Nanobody swaps against a Bacillaceae restriction endonuclease

The target is a restriction endonuclease from Bacillaceae, possibly a single domain of it: MRVEEAQNRRLERSKIKEDFNHLFSMTNPHKRGKALENVLNNLFKNYGVLIRESFALNGTDGEGIIEQIDGVIELDNRIFLVEMKWWDKPVGVGEVSHHLVRIFNRGHACGIFISTSPFTQPAVTVCKESLSKALIVLVNLEEIYKVLDQEGDLNEYLKRKIQAAIINKEPLHFPV

The starting nanobody, numbered sequentially: EVQLVESGGGLVQAGGSLRLSCVASGIDIEYSILAWYRQPPGNERDWVATILGSTTFYADSVKGRFTVSRDNAKNTLYLQMNSLEPEDTATYYCWDMNLEIWGQGTLVTVSS

Structure prediction before any mutation:
């Protein structure tokens, strides 16, 4: 029974890897953005850390959508709000600050920012200087793909990044 | 203005090799997700390969025969095509995934 569950999880990861590969042949940016959210949240679910998929918070009395969250995960009894950015330029101070505000506004929440592009040094510095108020971890999408491609342990990978942020004040750390 | 300019196409015999280049201007390809597409005569554009950082992705039909690479100093994307087959005959396009910008294309003809 536990052997069958482990085998099923590996088969699911193989399918998730196929969906991940497919992202890089998609031309429609709206469909690709949704597919990225689905791939990453399915991966988080497969590793048992997903709390909530992508959702929007609606305002009252016709205000519409006031906030969008790409996913929520739990690691080591901490809740992480996930931002997923498909971008063709470095992620700067503005982008990381926007996610930091979401974290600040919830108290006790942490953050993960996953980007296709690198983070600028000023963006990393802002995140580092904010660690006393909000734990944030910065992740390149390529890192997650390499963990998946090498059949690595995503939970261990993320825990090492969290430890680096807390212990060494390194919100952008490359374990391996 | 952002431009992608392909070159290196031509006529080659089956089993041969060819290297395509795509020179970019107005963007820094180090931060881009770039791809090769091809359009066989009378058909739709088909995906060939994509590069993300140091990671490459290939269509099943070209795996093992084609290699995508880039030279950041020259701001140039490459497609090395080996063991060419007549079915590889197409106009090859360079494409920036986020800006949705295509090059003009370069024609590759593989004779039997």
């Amino acid at each position: 029974m536990r052997v069958e569950e482990a085998q099923n999880r590996r088969l699911e990861r193989s399918k998730i890897k196929e969906d991940f590969n497919h992202l890089f042949s998609m031309t429609n940016p709206h469909k690709r953005g949704k597919a990225l959210e689905n791939v990453l949240n399915n991966l988080f679910k497969n590793y048992g850390v997903l709390i909530r998929e992508s959702f929007a918070l609606n305002g009252t009395d016709g205000e519409g959508i006031i906030e969008q969250i790409d996913g929520v995960i739990e690691l080591d009894n901490r809740i992480f709000l996930v931002e997923m950015k498909w971008w063709d330029k470095p992620v700067g101070v503005g982008e990381v600050s926007h996610h930091l505000v979401r974290i600040f506004n919830r108290g006790h929440a942490c953050g993960i920012f996953i980007s296709t592009s690198p983070f600028t040094q000023p963006a990393v510095t802002v995140c580092k200087e904010s660690l006393s108020k909000a734990l944030i971890v910065l992740v390149n999408l390529e890192e997650i793909y390499k963990v998946l491609d090498q059949e690595g342990d995503l939970n261990e990978y993320l825990k090492r990044k969290i430890q680096a942020a807390i212990i060494n004040k390194e919100p952008l750390h490359f374990p391996v | 203005e952002v431009q992608l300019v392909e070159s290196g196409g031509g006529l080659v015999q089956a089993g041969g090799s060819l290297r395509l280049s795509c020179v970019a201007s107005g963007i820094d390809i180090e931060y881009s997700i770039l791809a090769w597409y091809r359009q066989p005569p009378g058909n739709e554009r088909d995906w060939v390969a994509t590069i993300l950082g140091s990671t490459t992705f290939y269509a099943d039909s070209v795996k093992g025969r084609f290699t995508v690479s880039r030279d950041n100093a020259k701001n140039t994307l490459y497609l090395q095509m080996n063991s060419l087959e007549p079915e590889d005959t197409a106009t090859y396009y360079c494409w920036d995934m986020n800006l949705e910008i295509w090059g003009q294309g370069t024609l590759v003809t593989v004779s039997s």

All structures and outcomes here are computed rather than measured, and real binding may differ.

Q: Round 1 swaps M97->S, N98->T and L99->S in the nanobody's CDR3. M97 contacts the target's F24, R32 and W86, N98 hydrogen-bonds to W86 and W87, and L99 rests on D88. How does the variant rank against its parent, the best design so far?

A: Far below in predicted binding, with no reliable pose. Serine probably cannot fill methionine's space, though any of the swaps could contribute.

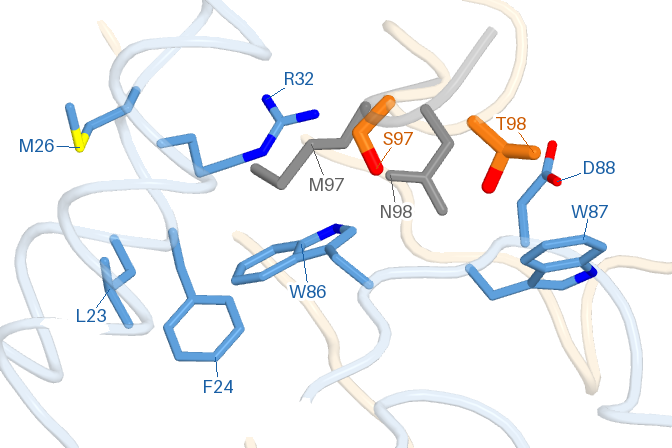
M97->S and N98->T on the parent's pose near F24, R32 and W86, with old side chains gray, new ones orange and target residues blue. Each close-up shows one of several predicted models, with close polar atoms joined by dashes; the text counts only contacts that most of the models share.

Q: Round 2 tries S32->H in CDR1 and N98->F. S32 grazes the target's D88, while N98 bonds to W86 and W87. Is binding lost?

A: Yes, predicted binding declines, and the pose is uncertain. Phenylalanine cannot make asparagine's side-chain hydrogen bonds, which may matter in this parent.

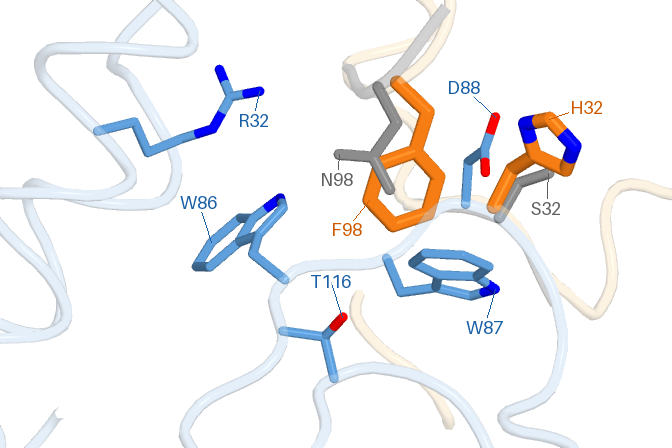
N98->F and S32->H beside the target's W86, W87 and D88.

Q: Round 3 makes Y31->L, F57->Y and E100->L. Y31 lies against the target's K89, P90 and P118, F57 in CDR2 against N21, F24 and Y145, and E100 against P29. Is affinity intact?

A: No, modelled affinity drops sharply, and no pose is convincing. Losing a ring against the prolines, or adding a hydroxyl to a packed site, could be responsible.

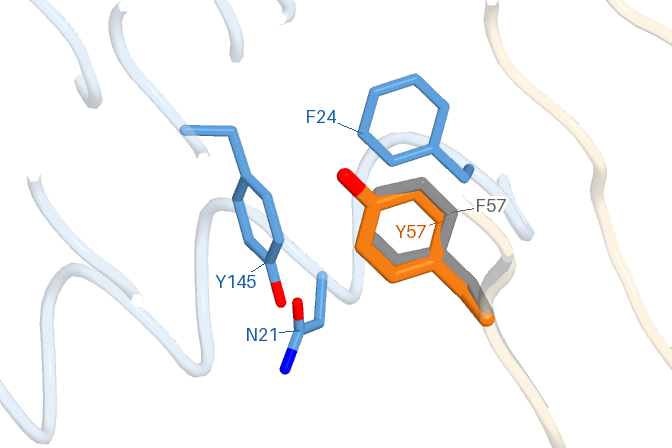
F57->Y on the parent's pose, by the target's N21, F24 and Y145.

Q: Round 4 pairs I33->V with T50->D. I33 touches the target's F24, W86 and T116, and T50 both touches F24 and hydrogen-bonds to its backbone. Which way does binding move?

A: Steeply downward in the prediction, without a settled pose. Valine shortens a hydrophobic contact, and aspartate would put a charge against an aromatic ring.

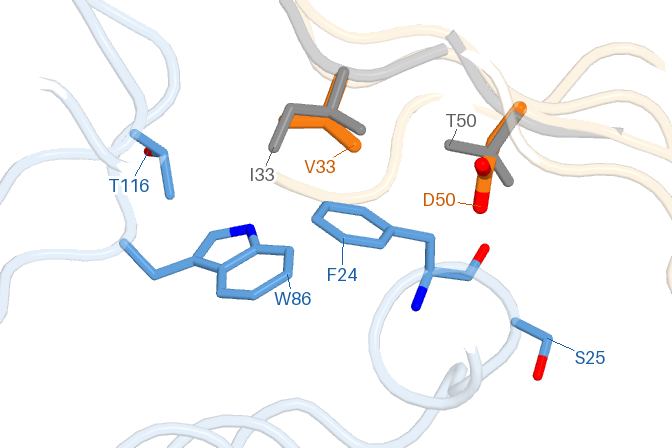
I33->V and T50->D on the parent's pose, near the target's F24 and W86.

Q: Round 5 combines S32->Y, I33->T and L99->N. S32 and L99 border the target's D88, and I33 meets F24 and W86. Where does this variant rank?

A: Far below the parent in computed binding, with its placement unresolved. Polar threonine may suit those aromatic rings poorly.

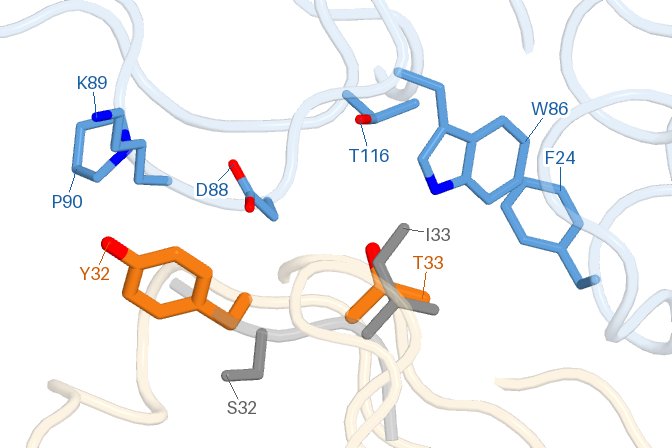
I33->T and S32->Y near the target's F24, W86 and D88.

Q: Round 6 brings T50->M, F57->L and L99->Y. T50 and F57 both contact the target's F24, and L99 contacts D88. Does binding suffer?

A: Yes, it is predicted to fall greatly, and no dependable pose emerges. Removing T50's hydroxyl and F57's ring plausibly loosens the hold on F24.

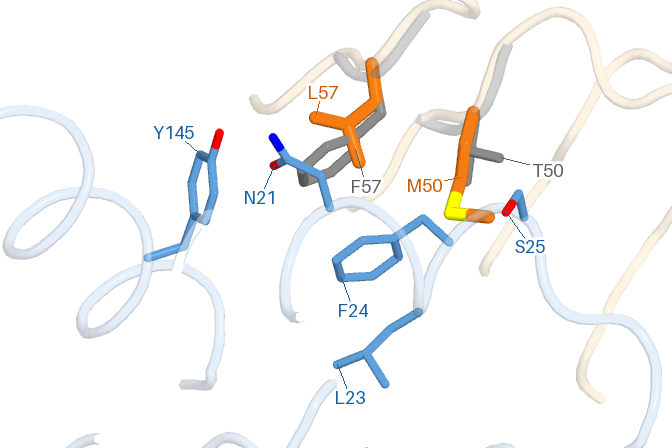
F57->L and T50->M on the parent's pose, around the target's F24 and Y145.

Q: Round 7 tests D28->T and S32->H in CDR1. D28 has no lasting target contact, and S32 only brushes the target's D88. Does affinity hold?

A: No, expected affinity drops, and the pose is doubtful. Such sparse contacts do not explain the decline.

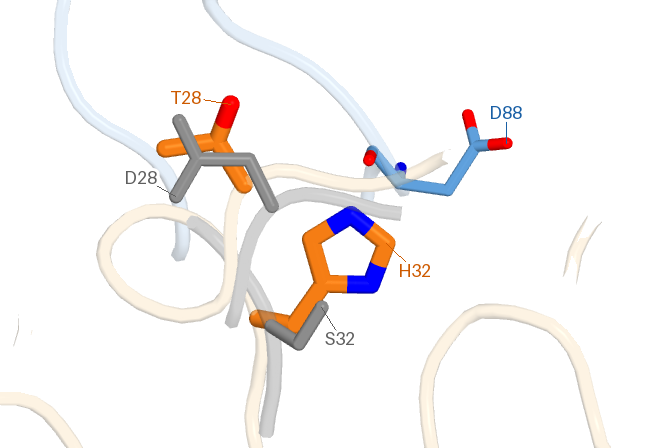
S32->H and D28->T with the target's D88.

Q: Round 8 makes I33->P, S54->L and W95->R. I33 sits on the target's F24 and W86, S54 hydrogen-bonds to E142 and K146, and W95 covers T27. In which direction does binding go?

A: Far downward, as modelled, with no trustworthy pose. Proline may distort the backbone, while the other swaps remove a hydroxyl and a broad ring.

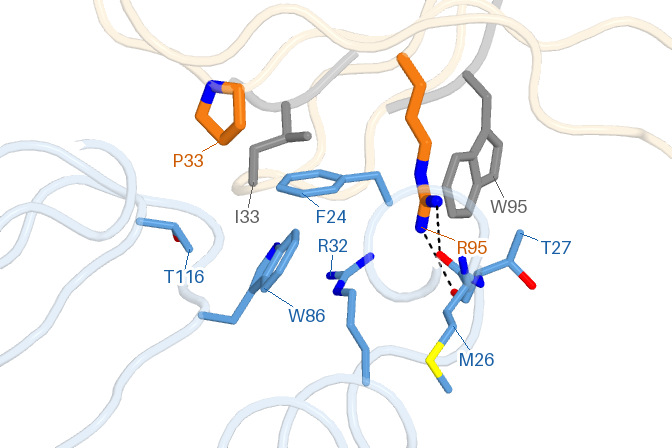
W95->R and I33->P near the target's F24, T27 and W86.

Q: Round 9 joins L52->I in CDR2 to N98->F. L52 leans on the target's F24 and E142, and N98 bonds to W86 and W87. How does it compare with the parent?

A: Predicted binding is far lower, and the pose is undetermined. The fall exceeds round 2's, so isoleucine's early branch may fit poorly here, though the accompanying swap is not the only difference.

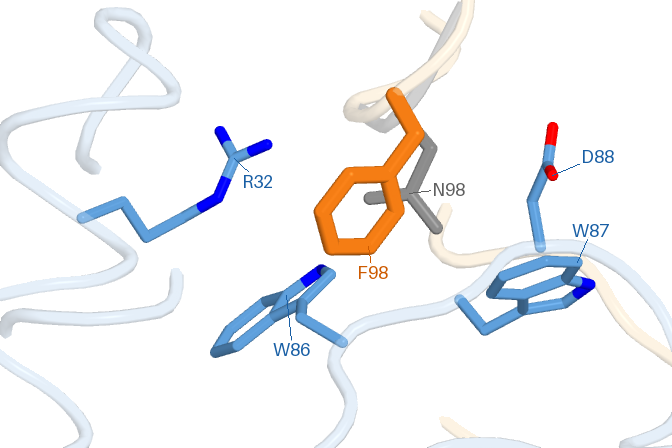
N98->F on the parent's pose, beside the target's W86, W87 and D88.

Q: Round 10 tries S32->I, S54->R and L99->Y. S32 and L99 adjoin the target's D88, and S54 bonds to E142 and K146. Is binding lost?

A: Yes, computed binding declines heavily, leaving no clear pose. Arginine could pair with E142 but might also repel K146, and the other swaps cloud the cause.

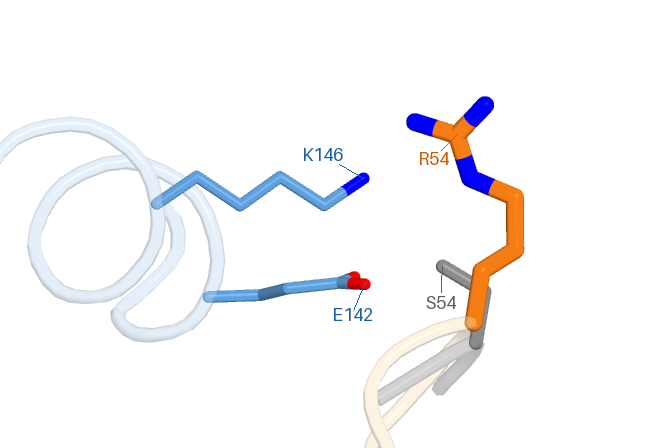
S54->R near the target's E142 and K146.

Q: Round 11 combines S32->H, L52->W and G53->S. S32 skims the target's D88, L52 contacts F24 and E142, and G53 hardly reaches E142. Is affinity unchanged?

A: No, predicted affinity increases, and this becomes the parent. W52 spreads across the target's F20, F24, L141, E142 and Y145, and S53 hydrogen-bonds to E142, while H32 still only skims D88. The nanobody's W102 gains contact with T27, although I33 leaves T116 and S54 loses its bonds to E142. The large ring probably fills a hydrophobic patch between target helices, but no swap is tested alone.

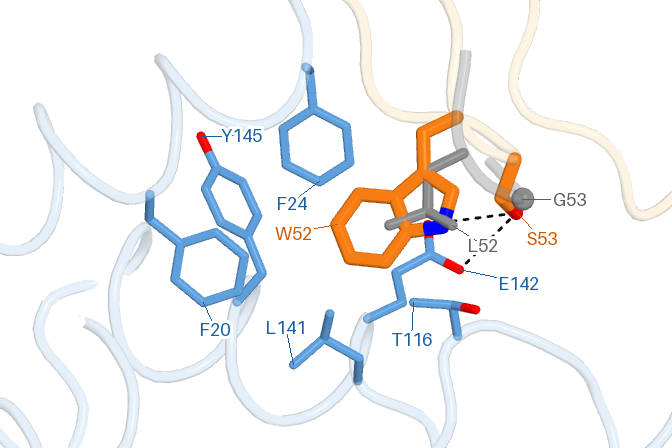
L52->W and G53->S among the target's F20, F24, L141, E142 and Y145.

Q: Round 12 applies I33->L, W52->T and L99->T to the new parent. I33 touches the target's F24 and W86, W52 spans the patch around F24 and Y145, and L99 meets D88. Which way does binding shift?

A: Sharply downward in the model, with no secure pose. Threonine is probably too small to cover that patch.

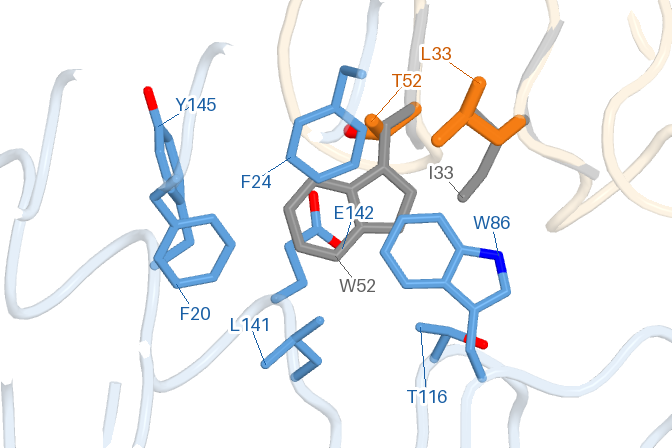
W52->T and I33->L on the parent's pose, near the target's F24, W86 and Y145.

Q: Round 13 changes CDR2 with T50->Y, S53->H and S54->V. T50 bonds to the target's F24 backbone and S53 to E142, which S54 now scarcely touches. Where does the variant stand?

A: Far below the parent in predicted binding, and without a credible pose. Bulky rings may crowd sites where small hydroxyl side chains make hydrogen bonds.

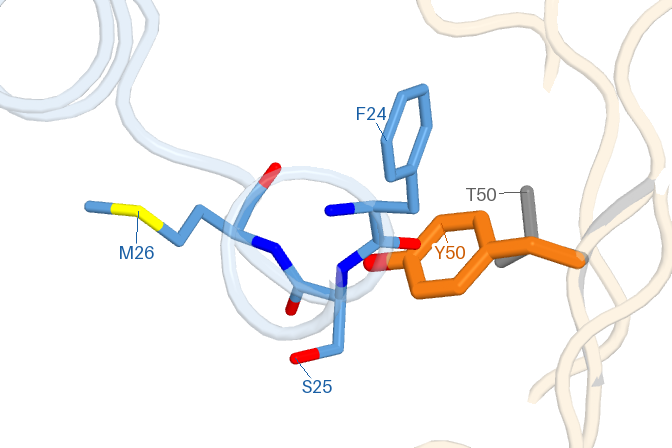
T50->Y on the parent's pose, by the target's F24, S25 and M26.

Q: Round 14 makes Y31->N, W52->L and M97->Q. Y31 rests on the target's P118, W52 on the patch around Y145, and M97 on F24, R32 and W86. Does binding weaken?

A: Yes, greatly by prediction, and the pose is unreliable. Leucine served at position 52 in the starting design, so the polar replacements at 31 and 97 probably add to the cost.

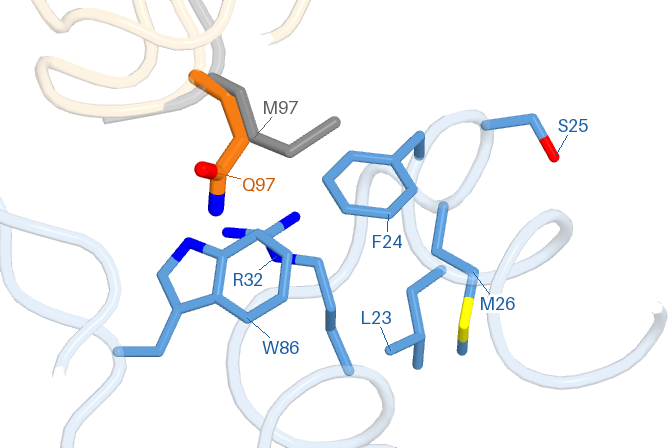
M97->Q on the parent's pose, among the target's F24, R32 and W86.

Q: Round 15 pairs S54->Q with N98->F. S54 grazes the target's E142, while N98 bonds to the W87 backbone and touches D88. Does affinity stay the same?

A: No, predicted affinity rises greatly, and both swaps are kept. F98 nestles against the target's W86, W87 and D88, and the backbones of Q54 and T55 bond to E142. H32 now presses on D88, and W52 bonds to the T116 backbone. Aromatic packing plausibly outweighs the lost asparagine bond. Since N98->F appears in the declines of rounds 2 and 9, any benefit seems to depend on the accompanying CDR2 changes.

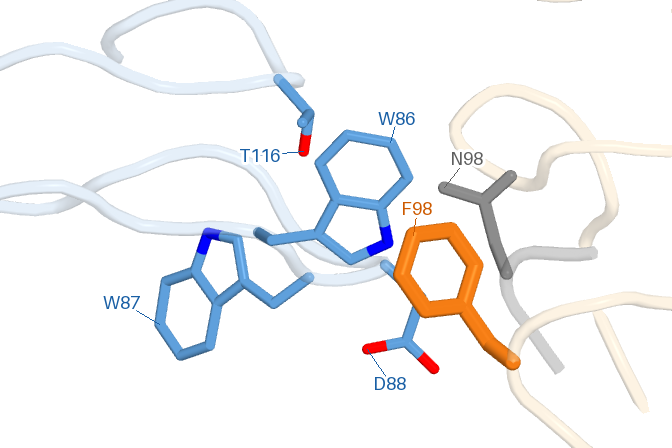
N98->F against the target's W86, W87 and D88.

The best design carries S32->H, L52->W, G53->S, S54->Q and N98->F, and is predicted to bind far better than the start, with a confidently modelled interface: EVQLVESGGGLVQAGGSLRLSCVASGIDIEYHILAWYRQPPGNERDWVATIWSQTTFYADSVKGRFTVSRDNAKNTLYLQMNSLEPEDTATYYCWDMFLEIWGQGTLVTVSS

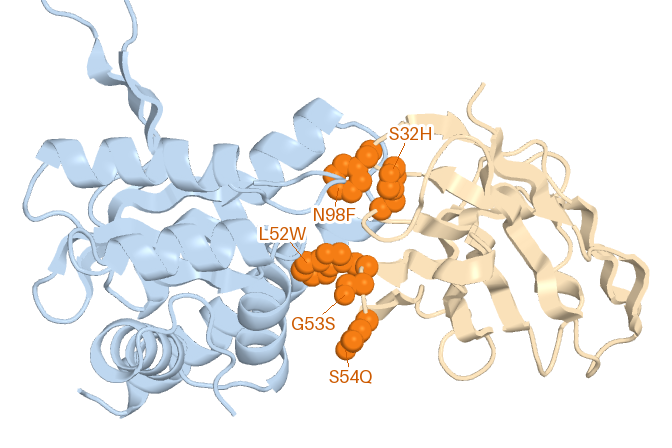
The final complex, with the target pale blue, the nanobody pale orange and the changed side chains as orange spheres.

Q: What does this target want from a binder?

A: The predictions favor hydrophobic cover for the target's F24 and W86. The nanobody's I33 and M97 touch both, W52 and F57 span F24 and Y145, and F98 lies against W86 and W87 when accompanied by the remodelled CDR2.

They also favor small hydroxyl side chains for hydrogen bonds: T50 to the target's F24 backbone, and S53 and T55 to E142. Around these, rings at the nanobody's Y31, Y37, W47, W95 and W102 cover the target's P90, P118, S25 and T27.

The predictions argue against smaller or more polar side chains at binder positions 33, 52 and 97, and against bulk or charge at 50. Every round changes several residues, so these preferences are inferences about combinations.